# Fitting a nanobody to a DUF3168 domain

How does a binder cover an exposed tryptophan and its aliphatic neighbours when arginines, acidic groups and bare glycine backbone lie close by? That is the problem posed by this site on a DUF3168 domain-containing protein from Burkholderiaceae: nonpolar surface must be buried without leaving polar groups short of partners. All structures and effects here come from computation, not from experiment.

The target: MPSVEGIVHGALKALADGRVYPDLAKTRAAVPYIVYQAVGGIDETTLSGADQLQNTRMQITVWAADRATASSLMQQIRNAMTAEPVRAVPIGAPVSEYEDDTKLYGSRLDFSVWWRP

The starting nanobody: QVQLQESGGGLVQPGGSLRLSCAASGFTFSNYEMSWVRQAPGEGREWVSSITSDGGYTYYADSVKGRFTIARDNVKNTLYLLMDSLKSDDTAVYYCAKVSYPDNSYNNKIYWGQGTQVTVSS

Predicted complex (target, then binder):
């Protein structure tokens, strides 16, 4: 079974011309791009290696050259994450960010993801 | 102490309907997403449905979409699962689940009820 990061990557890979990165974008990544990071999870042990349902909090951030692009791409992320096969539940509302060093507009949203290792 | 108590399970014929309830106490129910998860005999647990804290959005596994409806009553601190058009494949113990985010990212915990048995059989 794929990792939770693999599941999320698969759901988002068609967005941002495939510029979807775990943890960090590559240096000089073209915009817009998406970063995803597991920022919490449940470690449940099974006795015999039986399939184990888990929940992970996944943080997803968009970086774009303007606010409208960041917001639009975050809506596409919400749609992809809440659809099959991920069926994640958004946690709260998107948080707007601005990175002064890069002059990029960010939008960040966490998702509750049910998955099976 | 978080407490979740499921009820409403039973024996029903294929095509029948049931309503499951989960009474919640020991936490501020309206602050948390809630989920139904089921476990068929000899199988791993399967996520069924989730609902946001305010009830604004609902999510379903493909296997139940169109047949099951999740709902919550934040005044009564009760989670519901309305099950229609039941099939033998729906036979399972159904659990109410709360995912807790009590601080920052690494302290998530799942709280489970005791479960209620649903059996769909001719």
């Amino acid at each position: 079974m794929p990792s939770v990061e693999g599941i999320v990557h698969g759901a988002l890979k068609a967005l941002a011309d495939g510029r979807v990165y775990p943890d960090l974008a590559k240096t000089r990544a073209a915009v817009p791009y998406i970063v995803y990071q597991a920022v919490g999870g449940i470690d449940e042990t099974t006795l015999s290696g039986a399939d184990q349902l888990q929940n992970t909090r996944m943080q997803i951030t968009v970086w774009a050259a303007d606010r409208a692009t960041a917001s639009s791409l975050m809506q596409q992320i919400r749609n992809a994450m809440t659809a099959e096969p991920v069926r994640a539940v958004p946690i709260g509302a998107p948080v707007s960010e601005y990175e002064d060093d890069t002059k990029l507009y960010g939008s960040r949203l966490d998702f509750s993801v049910w998955w099976r290792p | 102490q978080v407490q979740l108590q499921e009820s409403g399970g039973g024996l029903v014929q294929p095509g029948g309907s049931l309503r499951l309830s989960c009474a919640a106490s020991g936490f501020t129910f309206s602050n948390y997403e809630m989920s139904w998860v089921r476990q068929a005999p000899g199988e791993g647990r399967e996520w069924v449905s989730s609902i946001t804290s305010d009830g604004g959005y609902t999510y379903y596994a493909d296997s139940v979409k169109g047949r099951f409806t999740i709902a919550r009553d934040n005044v009564k601190n009760t989670l519901y699962l309305l099950m229609d058009s039941l099939k033998s494949d729906d036979t399972a113990v159904y659990y109410c689940a709360k995912v807790s985010y009590p601080d920052n990212s690494y302290n998530n915990k799942i709280y489970w009820g005791q479960g209620t048995q649903v059996t769909v059989s001719s």

Numbering is sequential along each chain and follows no antibody scheme. At the start, the binder's Ser35, Val37, Trp47, Val99, Ile110 and Trp112 surround target Trp114. Each design is compared with the reference, the best design so far, and its replacements carry forward only if it becomes the new reference.

## CDR2 and its neighbours

We begin with Asn31Asp and Tyr59Val. Binder Asn31 has no steady partner, while Tyr59 lies against target Thr82, Val89 and Pro90. Should this count as a gain of binding? Yes, a gain is predicted, and this becomes the reference.

Val59 meets target Arg87. Binder Ser35 and Ser50 gain hydrogen bonds to target Trp114, and Tyr57 reaches target Thr82. Since Asp31 stays unengaged, the likelier cause is that the smaller valine lets its neighbours settle closer.

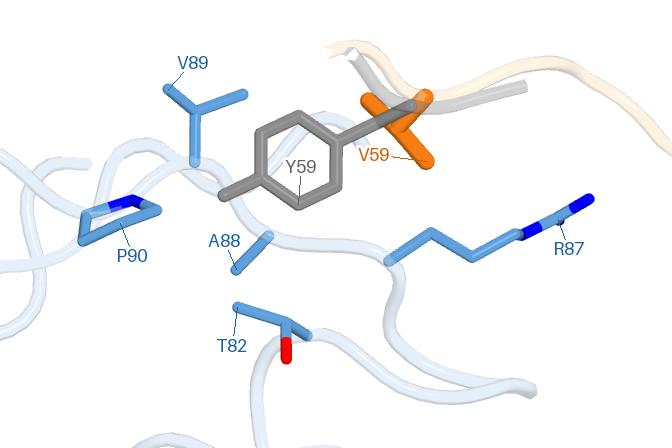
Tyr59Val, with the old side chain gray, the new one orange and target residues, including Thr82, Arg87 and Val89, blue. Here and below, any dashes link polar atoms that lie close in one sampled model; the text counts only contacts that most of the models share.

## CDR3 along the target's strands

Binder Tyr101 rests on target Arg57 and Ile91, and Tyr106 forms backbone hydrogen bonds with target Gly40 and Gly41. Do Tyr101His and Tyr106Arg hurt or help? Neither, by the prediction.

His101 contacts target Ile91 and Ser112, while Arg106 finds no lasting partner. One ring may partly stand in for another at 101.

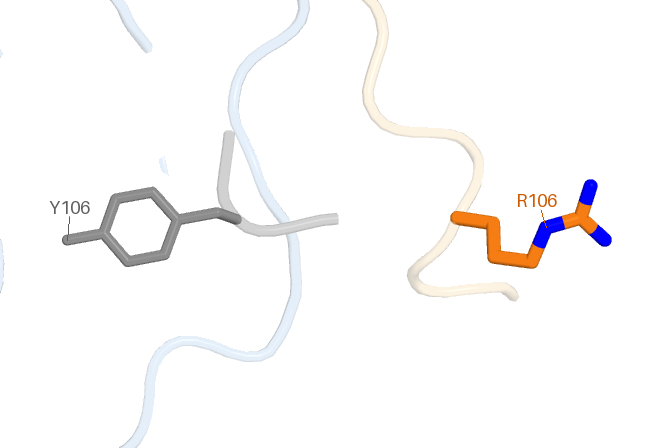
Tyr106Arg, with the old binder overlaid on the new pose and no target residue near enough to draw.

Now take Ser105Tyr and Lys109Asn. Ser105 grazes target Val39, and Lys109 forms a salt bridge with target Glu44. Does this design bind more tightly than the reference? No, predicted binding is essentially unchanged.

Tyr105 settles against target Val39, but Asn109 loses the bridge, so a gain and a loss may cancel.

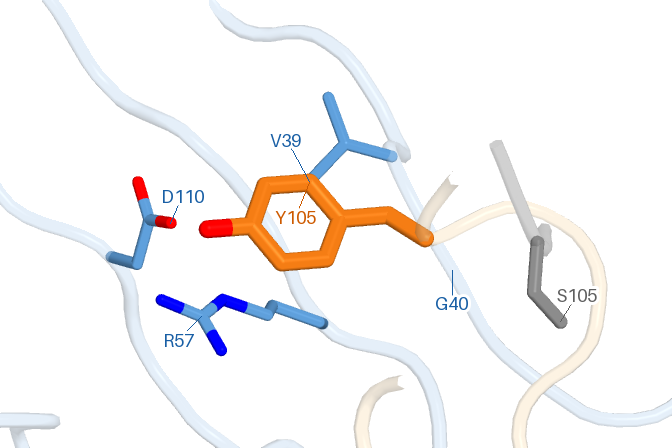
Ser105Tyr near target Val39, Gly40 and Arg57, with the old binder overlaid on the new pose.

Binder Ala97 just reaches target Trp114, while Asn108 hydrogen-bonds to target Asn55 and leans on target Arg57. Do Ala97Tyr and Asn108Leu reduce affinity? Yes, computed affinity falls.

Leu108 touches target Asn55 but cannot keep the hydrogen bond. Tyr97 meets target Trp114 as binder Val37 and Ile110 lose it, suggesting that the large ring crowds an already occupied space.

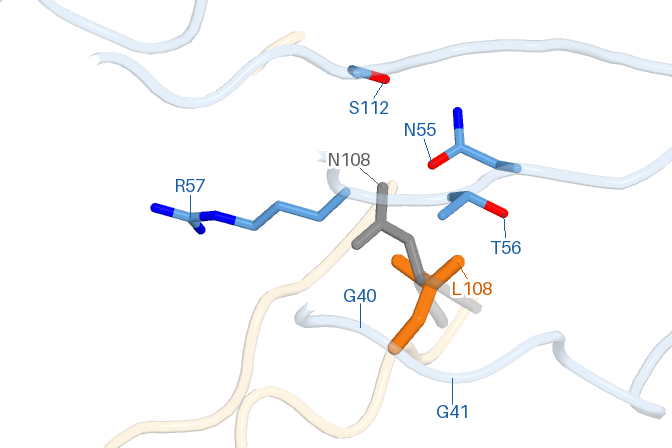
Asn108Leu beside target Asn55, Thr56 and Arg57.

## The two flanks of the tryptophan

Consider Val59Tyr with Asn108Asp. Val59 contacts target Arg87, and Asn108 engages target Asn55 and Arg57. Is the result a weaker binder? Yes, it is predicted to be far weaker.

No reliable pose emerges, so contacts cannot tell us why.

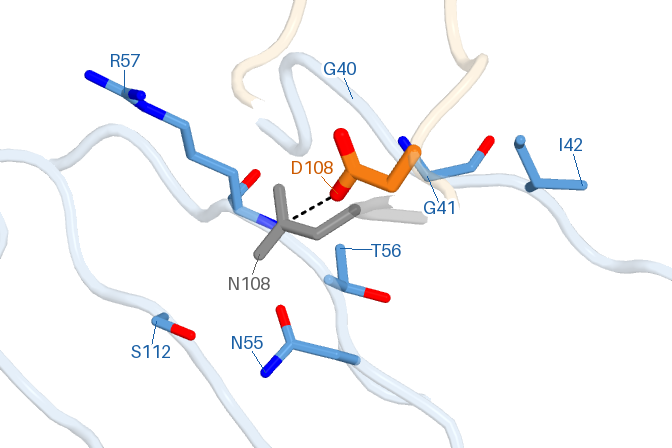
Asn108Asp with target Gly41, Asn55 and Arg57.

Pair Val59Tyr instead with Lys109Thr, changing the residues that touch target Arg87 and bridge to target Glu44. Is this a gain-of-binding design? No, it loses binding in the model.

Thr109 drops the salt bridge. Tyr59 returns to target Thr82, Val89 and Pro90, and the contacts gained earlier by binder Ser35, Ser50 and Tyr57 disappear. That reversal points toward bulk at 59, though the lost bridge may contribute.

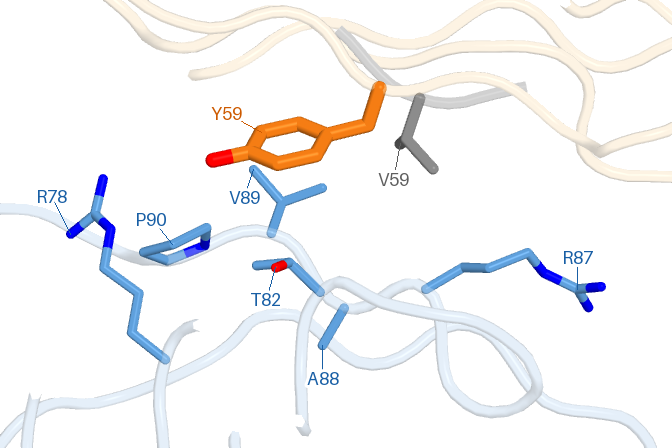
Val59Tyr among target Thr82, Arg87, Val89 and Pro90.

Binder Tyr57 lies on target Thr82 and Pro90 and hydrogen-bonds to the former's backbone, while Asn108 holds target Asn55 and Arg57. With Tyr57Lys and Asn108Gly, is binding tighter? Yes, it is predicted to be far tighter, and this becomes the reference.

Lys57 keeps only the contact with target Thr82, and Gly108 has no steady partner. Yet binder Ser50 now meets target Val89 and Val59 meets target Thr82, although Glu33 and Ser50 lose hydrogen bonds. Less bulk or a more flexible CDR3 may improve the overall seating, but neither replacement can be credited alone.

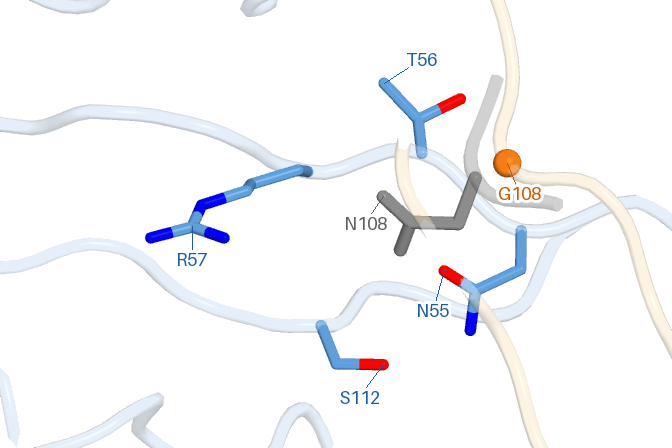
Asn108Gly beside target Asn55, Arg57 and Ser112.

## Around binder position 101

Next come Ser50Thr and Tyr101Phe. Ser50 touches target Val89, while Tyr101 hydrogen-bonds to target Asn55 and Ser112 and rests on target Arg57 and Ile91. Does the pair help or hurt? It hurts predicted binding.

Thr50 adds a hydrogen bond to target Trp114, and other polar contacts appear elsewhere. Phe101 lies against target Gly40, Asn55, Thr56 and Arg57, but has no hydroxyl for hydrogen bonding, and Val59 leaves target Thr82. These losses apparently outweigh the gains.

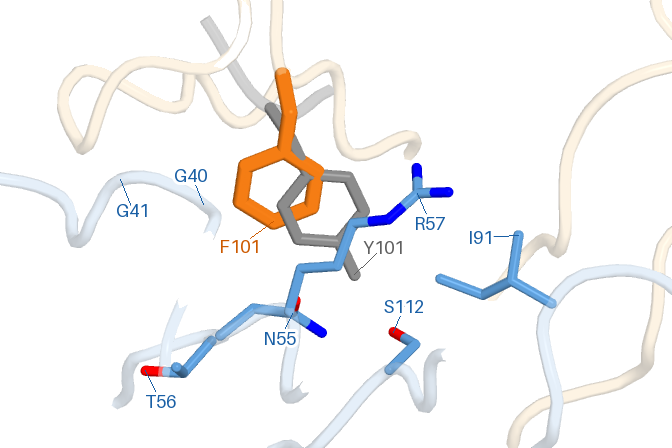
Tyr101Phe among target Asn55, Arg57, Ile91 and Ser112.

Suppose Tyr101Phe comes with Tyr106Thr. Tyr101 has those same partners, and Tyr106 now only brushes target Glu5, Ile42 and Thr56. Does affinity drop? Yes, modelled affinity drops.

Phe101 contacts target Gly40 and Arg57, and Thr106 holds nothing steadily. The missing hydroxyl is common to both phenylalanine designs, making it a reasonable suspect.

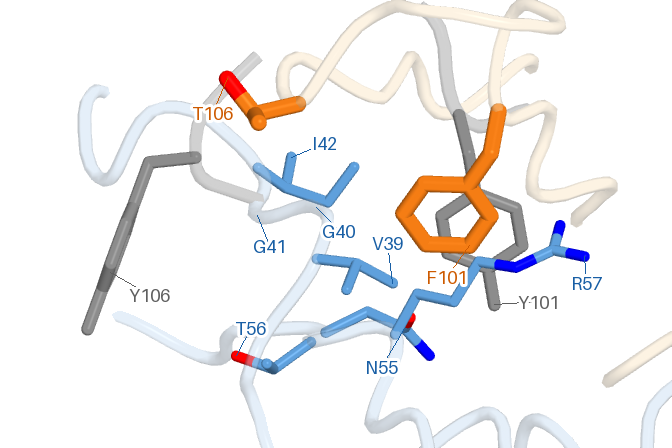
Tyr101Phe and Tyr106Thr near target Gly40, Ile42, Asn55 and Arg57.

Lys57His changes a residue lying on target Thr82, and Tyr101Asp puts an acid in place of the ring beside target Arg57. Would you call this a weaker binder? Yes, it is predicted to be weaker.

His57 keeps its contact, but the pose shifts and Asp101 has no stable partner. A nearby opposite charge does not guarantee a salt bridge, and aspartate may be too short.

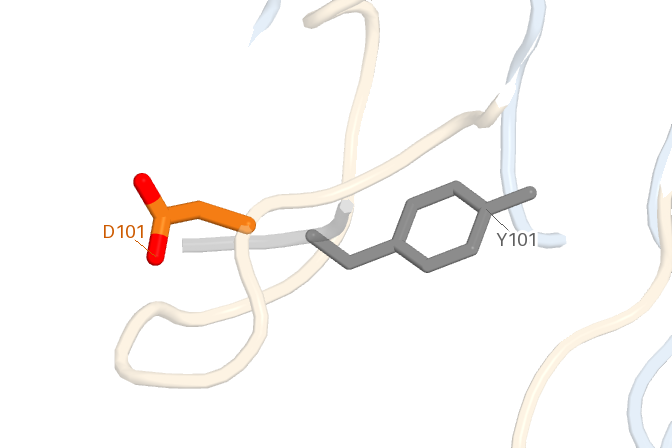
Tyr101Asp, with the old binder overlaid on the new pose and no target residue within drawing range.

Now try Val99Ile and Tyr101Lys. Val99 touches target Asn55 and Trp114, and Tyr101 spans target Asn55, Arg57, Ile91 and Ser112. Should we expect a gain? No, a large loss of binding is predicted.

Ile99 keeps both partners, but Lys101 is disengaged and the pose moves. A flexible positive side chain probably substitutes poorly for a ring next to an arginine.

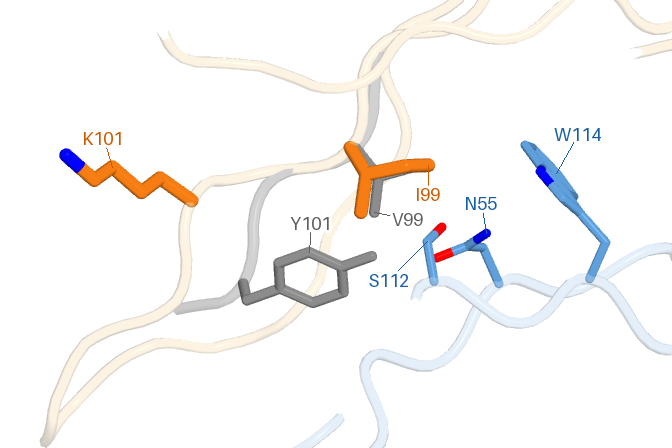
Tyr101Lys and Val99Ile with target Asn55, Ser112 and Trp114, the old binder overlaid on the new pose.

## The rim of the interface

Binder Ser50 sits against target Val89, and Tyr106 skims target Glu5, Ile42 and Thr56. Do Ser50Val and Tyr106Lys help or hurt? They hurt predicted binding greatly.

The model cannot place this binder with confidence, which leaves the cause open.

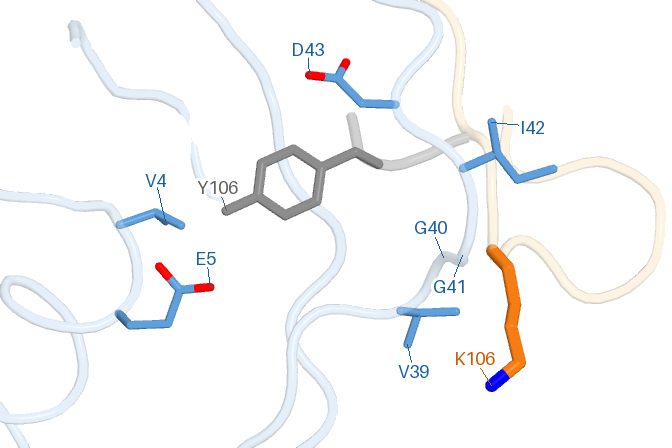
Tyr106Lys, overlaid on the earlier pose, near target Glu5, Ile42 and Asp43.

Take Val59Tyr and Gly108Asp. Val59 now nestles among target Thr82, Arg87 and Val89, while Gly108 has no regular partner. Does this bind more tightly than the reference? No, computed binding is far weaker.

There is no dependable pose to interpret, just as when Tyr59 and Asp108 appear together in the earlier background.

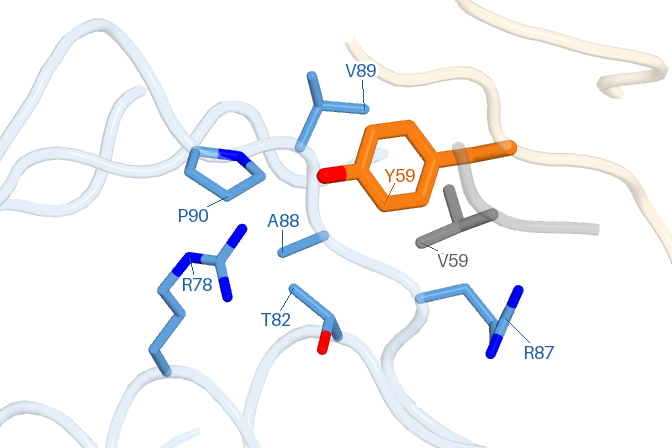
Val59Tyr with target Thr82, Arg87 and Val89.

Binder Ser105 lightly touches target Val39, Gly40 and Gly41, and Asn107 makes no steady contact. Do Ser105Asn and Asn107Ser reduce affinity? Yes, they lower the predicted affinity.

Asn105 loses those light touches, and Ser107 only grazes target Gly41. Such small contact changes explain little, though loop shape may matter.

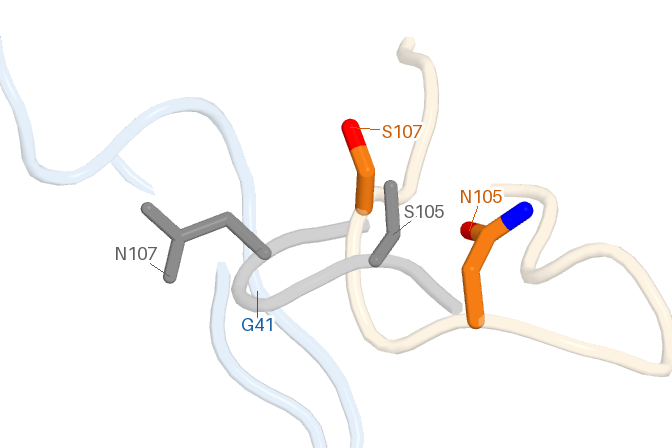
Asn107Ser and Ser105Asn near target Gly41, with the old binder overlaid on the new pose.

Consider Lys57Thr and Tyr106Arg. Lys57 rests on target Thr82, and Tyr106 brushes target Glu5, Ile42 and Thr56. Do they make a weaker binder? No, a stronger one is predicted, and it becomes the reference.

Thr57 keeps target Thr82, Arg106 skims target Val39, Gly40 and Gly41, and binder Arg45 loses a backbone hydrogen bond to target Asp51. The contacts do not explain the gain. Perhaps threonine gives up less freedom than lysine to make the same contact.

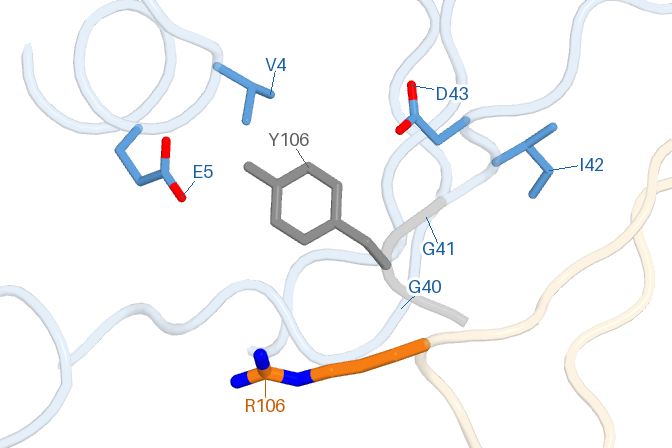
Tyr106Arg near target Glu5, Gly40, Gly41 and Asp43.

## Across the strands and the neighbouring loop

Binder Glu33 lies across target Val89, Ile91 and Ser112, and Gly108 just reaches target Gly41. Do Glu33Ile and Gly108Asp amount to a gain of binding? No, they give a predicted loss.

Asp108 contacts target Gly40 and Gly41, hydrogen-bonding to the latter's backbone, but Ile33 retains only target Val89. Glutamate's reach may matter more here than added hydrophobicity.

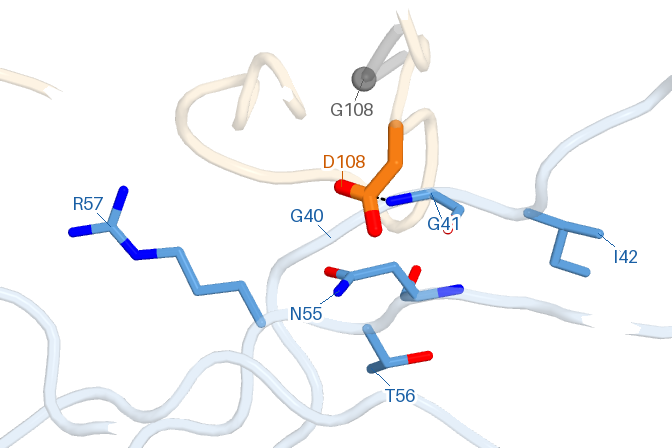
Gly108Asp beside target Gly40, Gly41 and Asn55.

Now combine Val59Tyr with Asn104Asp. Val59 touches target Thr82, Arg87 and Val89, whereas Asn104 has no lasting contact. Is this binder weaker? Yes, far weaker in the prediction.

Asp104 remains unengaged. Tyr59 trades target Arg87 for Pro90, binder Ser50 and Thr52 lose target Val89, and Glu33 loses its packing against target Ser112. Again the ring seems to prop its neighbours away.

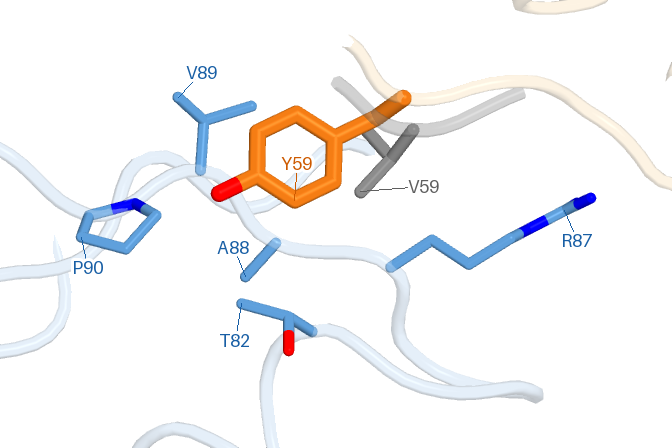
Val59Tyr beside target Thr82, Arg87, Val89 and Pro90.

Binder Val99 covers target Asn55 and Trp114, while Tyr101 hydrogen-bonds to target Asn55 and lies on target Arg57 and Ile91. Do Val99Ser and Tyr101Lys hurt or help? They hurt computed binding severely.

Ser99 only grazes target Asn55 and Ser112, and Lys101 scarcely reaches target Arg57. Lost packing at both positions is the likely cost.

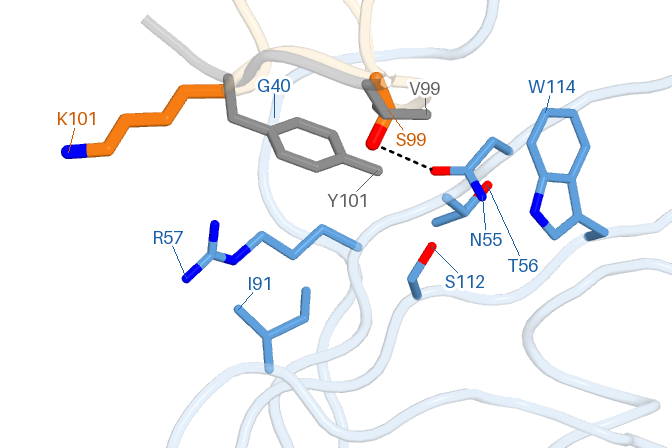
Tyr101Lys and Val99Ser among target Asn55, Arg57, Ile91 and Trp114.

## The whole interface

The best design carries Asn31Asp, Tyr57Thr, Tyr59Val, Tyr106Arg and Asn108Gly. It has a confidently modelled interface and is predicted to bind far better than the start.

Its sequence: QVQLQESGGGLVQPGGSLRLSCAASGFTFSDYEMSWVRQAPGEGREWVSSITSDGGTTVYADSVKGRFTIARDNVKNTLYLLMDSLKSDDTAVYYCAKVSYPDNSRNGKIYWGQGTQVTVSS

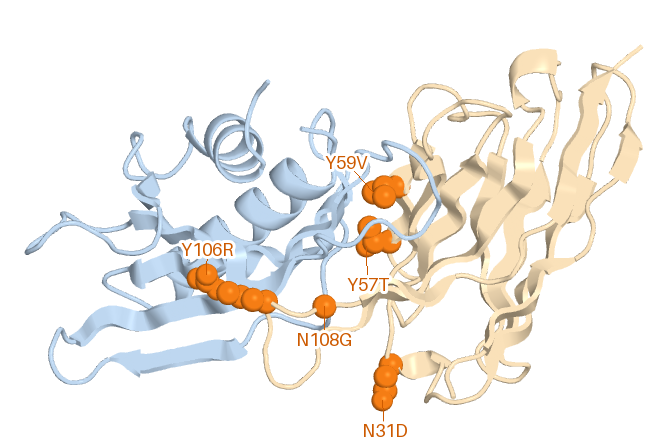
The final complex, with the target pale blue, the binder pale orange and side chains that differ from the start as orange spheres.

So what does this target want? The predictions favor enclosing target Trp114 with binder Ser35, Val37, Trp47, Ala97, Val99, Ile110 and Trp112. Around that core, binder Arg45, Asp62 and Lys65 form salt bridges with target Asp51, Arg87 and Glu84, respectively.

Facing target Thr82 and Val89, they favor compact side chains: Ser50, Thr52, Thr57 and Val59. Across the strands, they favor the reach of binder Glu33, glycine at 108, a Ser105 whose backbone pairs with target Gly41, and a hydrogen-bonding ring at 101, where tyrosine is retained and histidine appears tolerated.

They disfavor tyrosine at 59 or 97, a charge at 101, aspartate at 108 and serine at 99. Because the replacements come in pairs, each preference is an inference, best supported where it recurs, as at 59 and 101. Throughout, what a side chain allows its neighbours to do seems to count as much as the contacts it makes itself.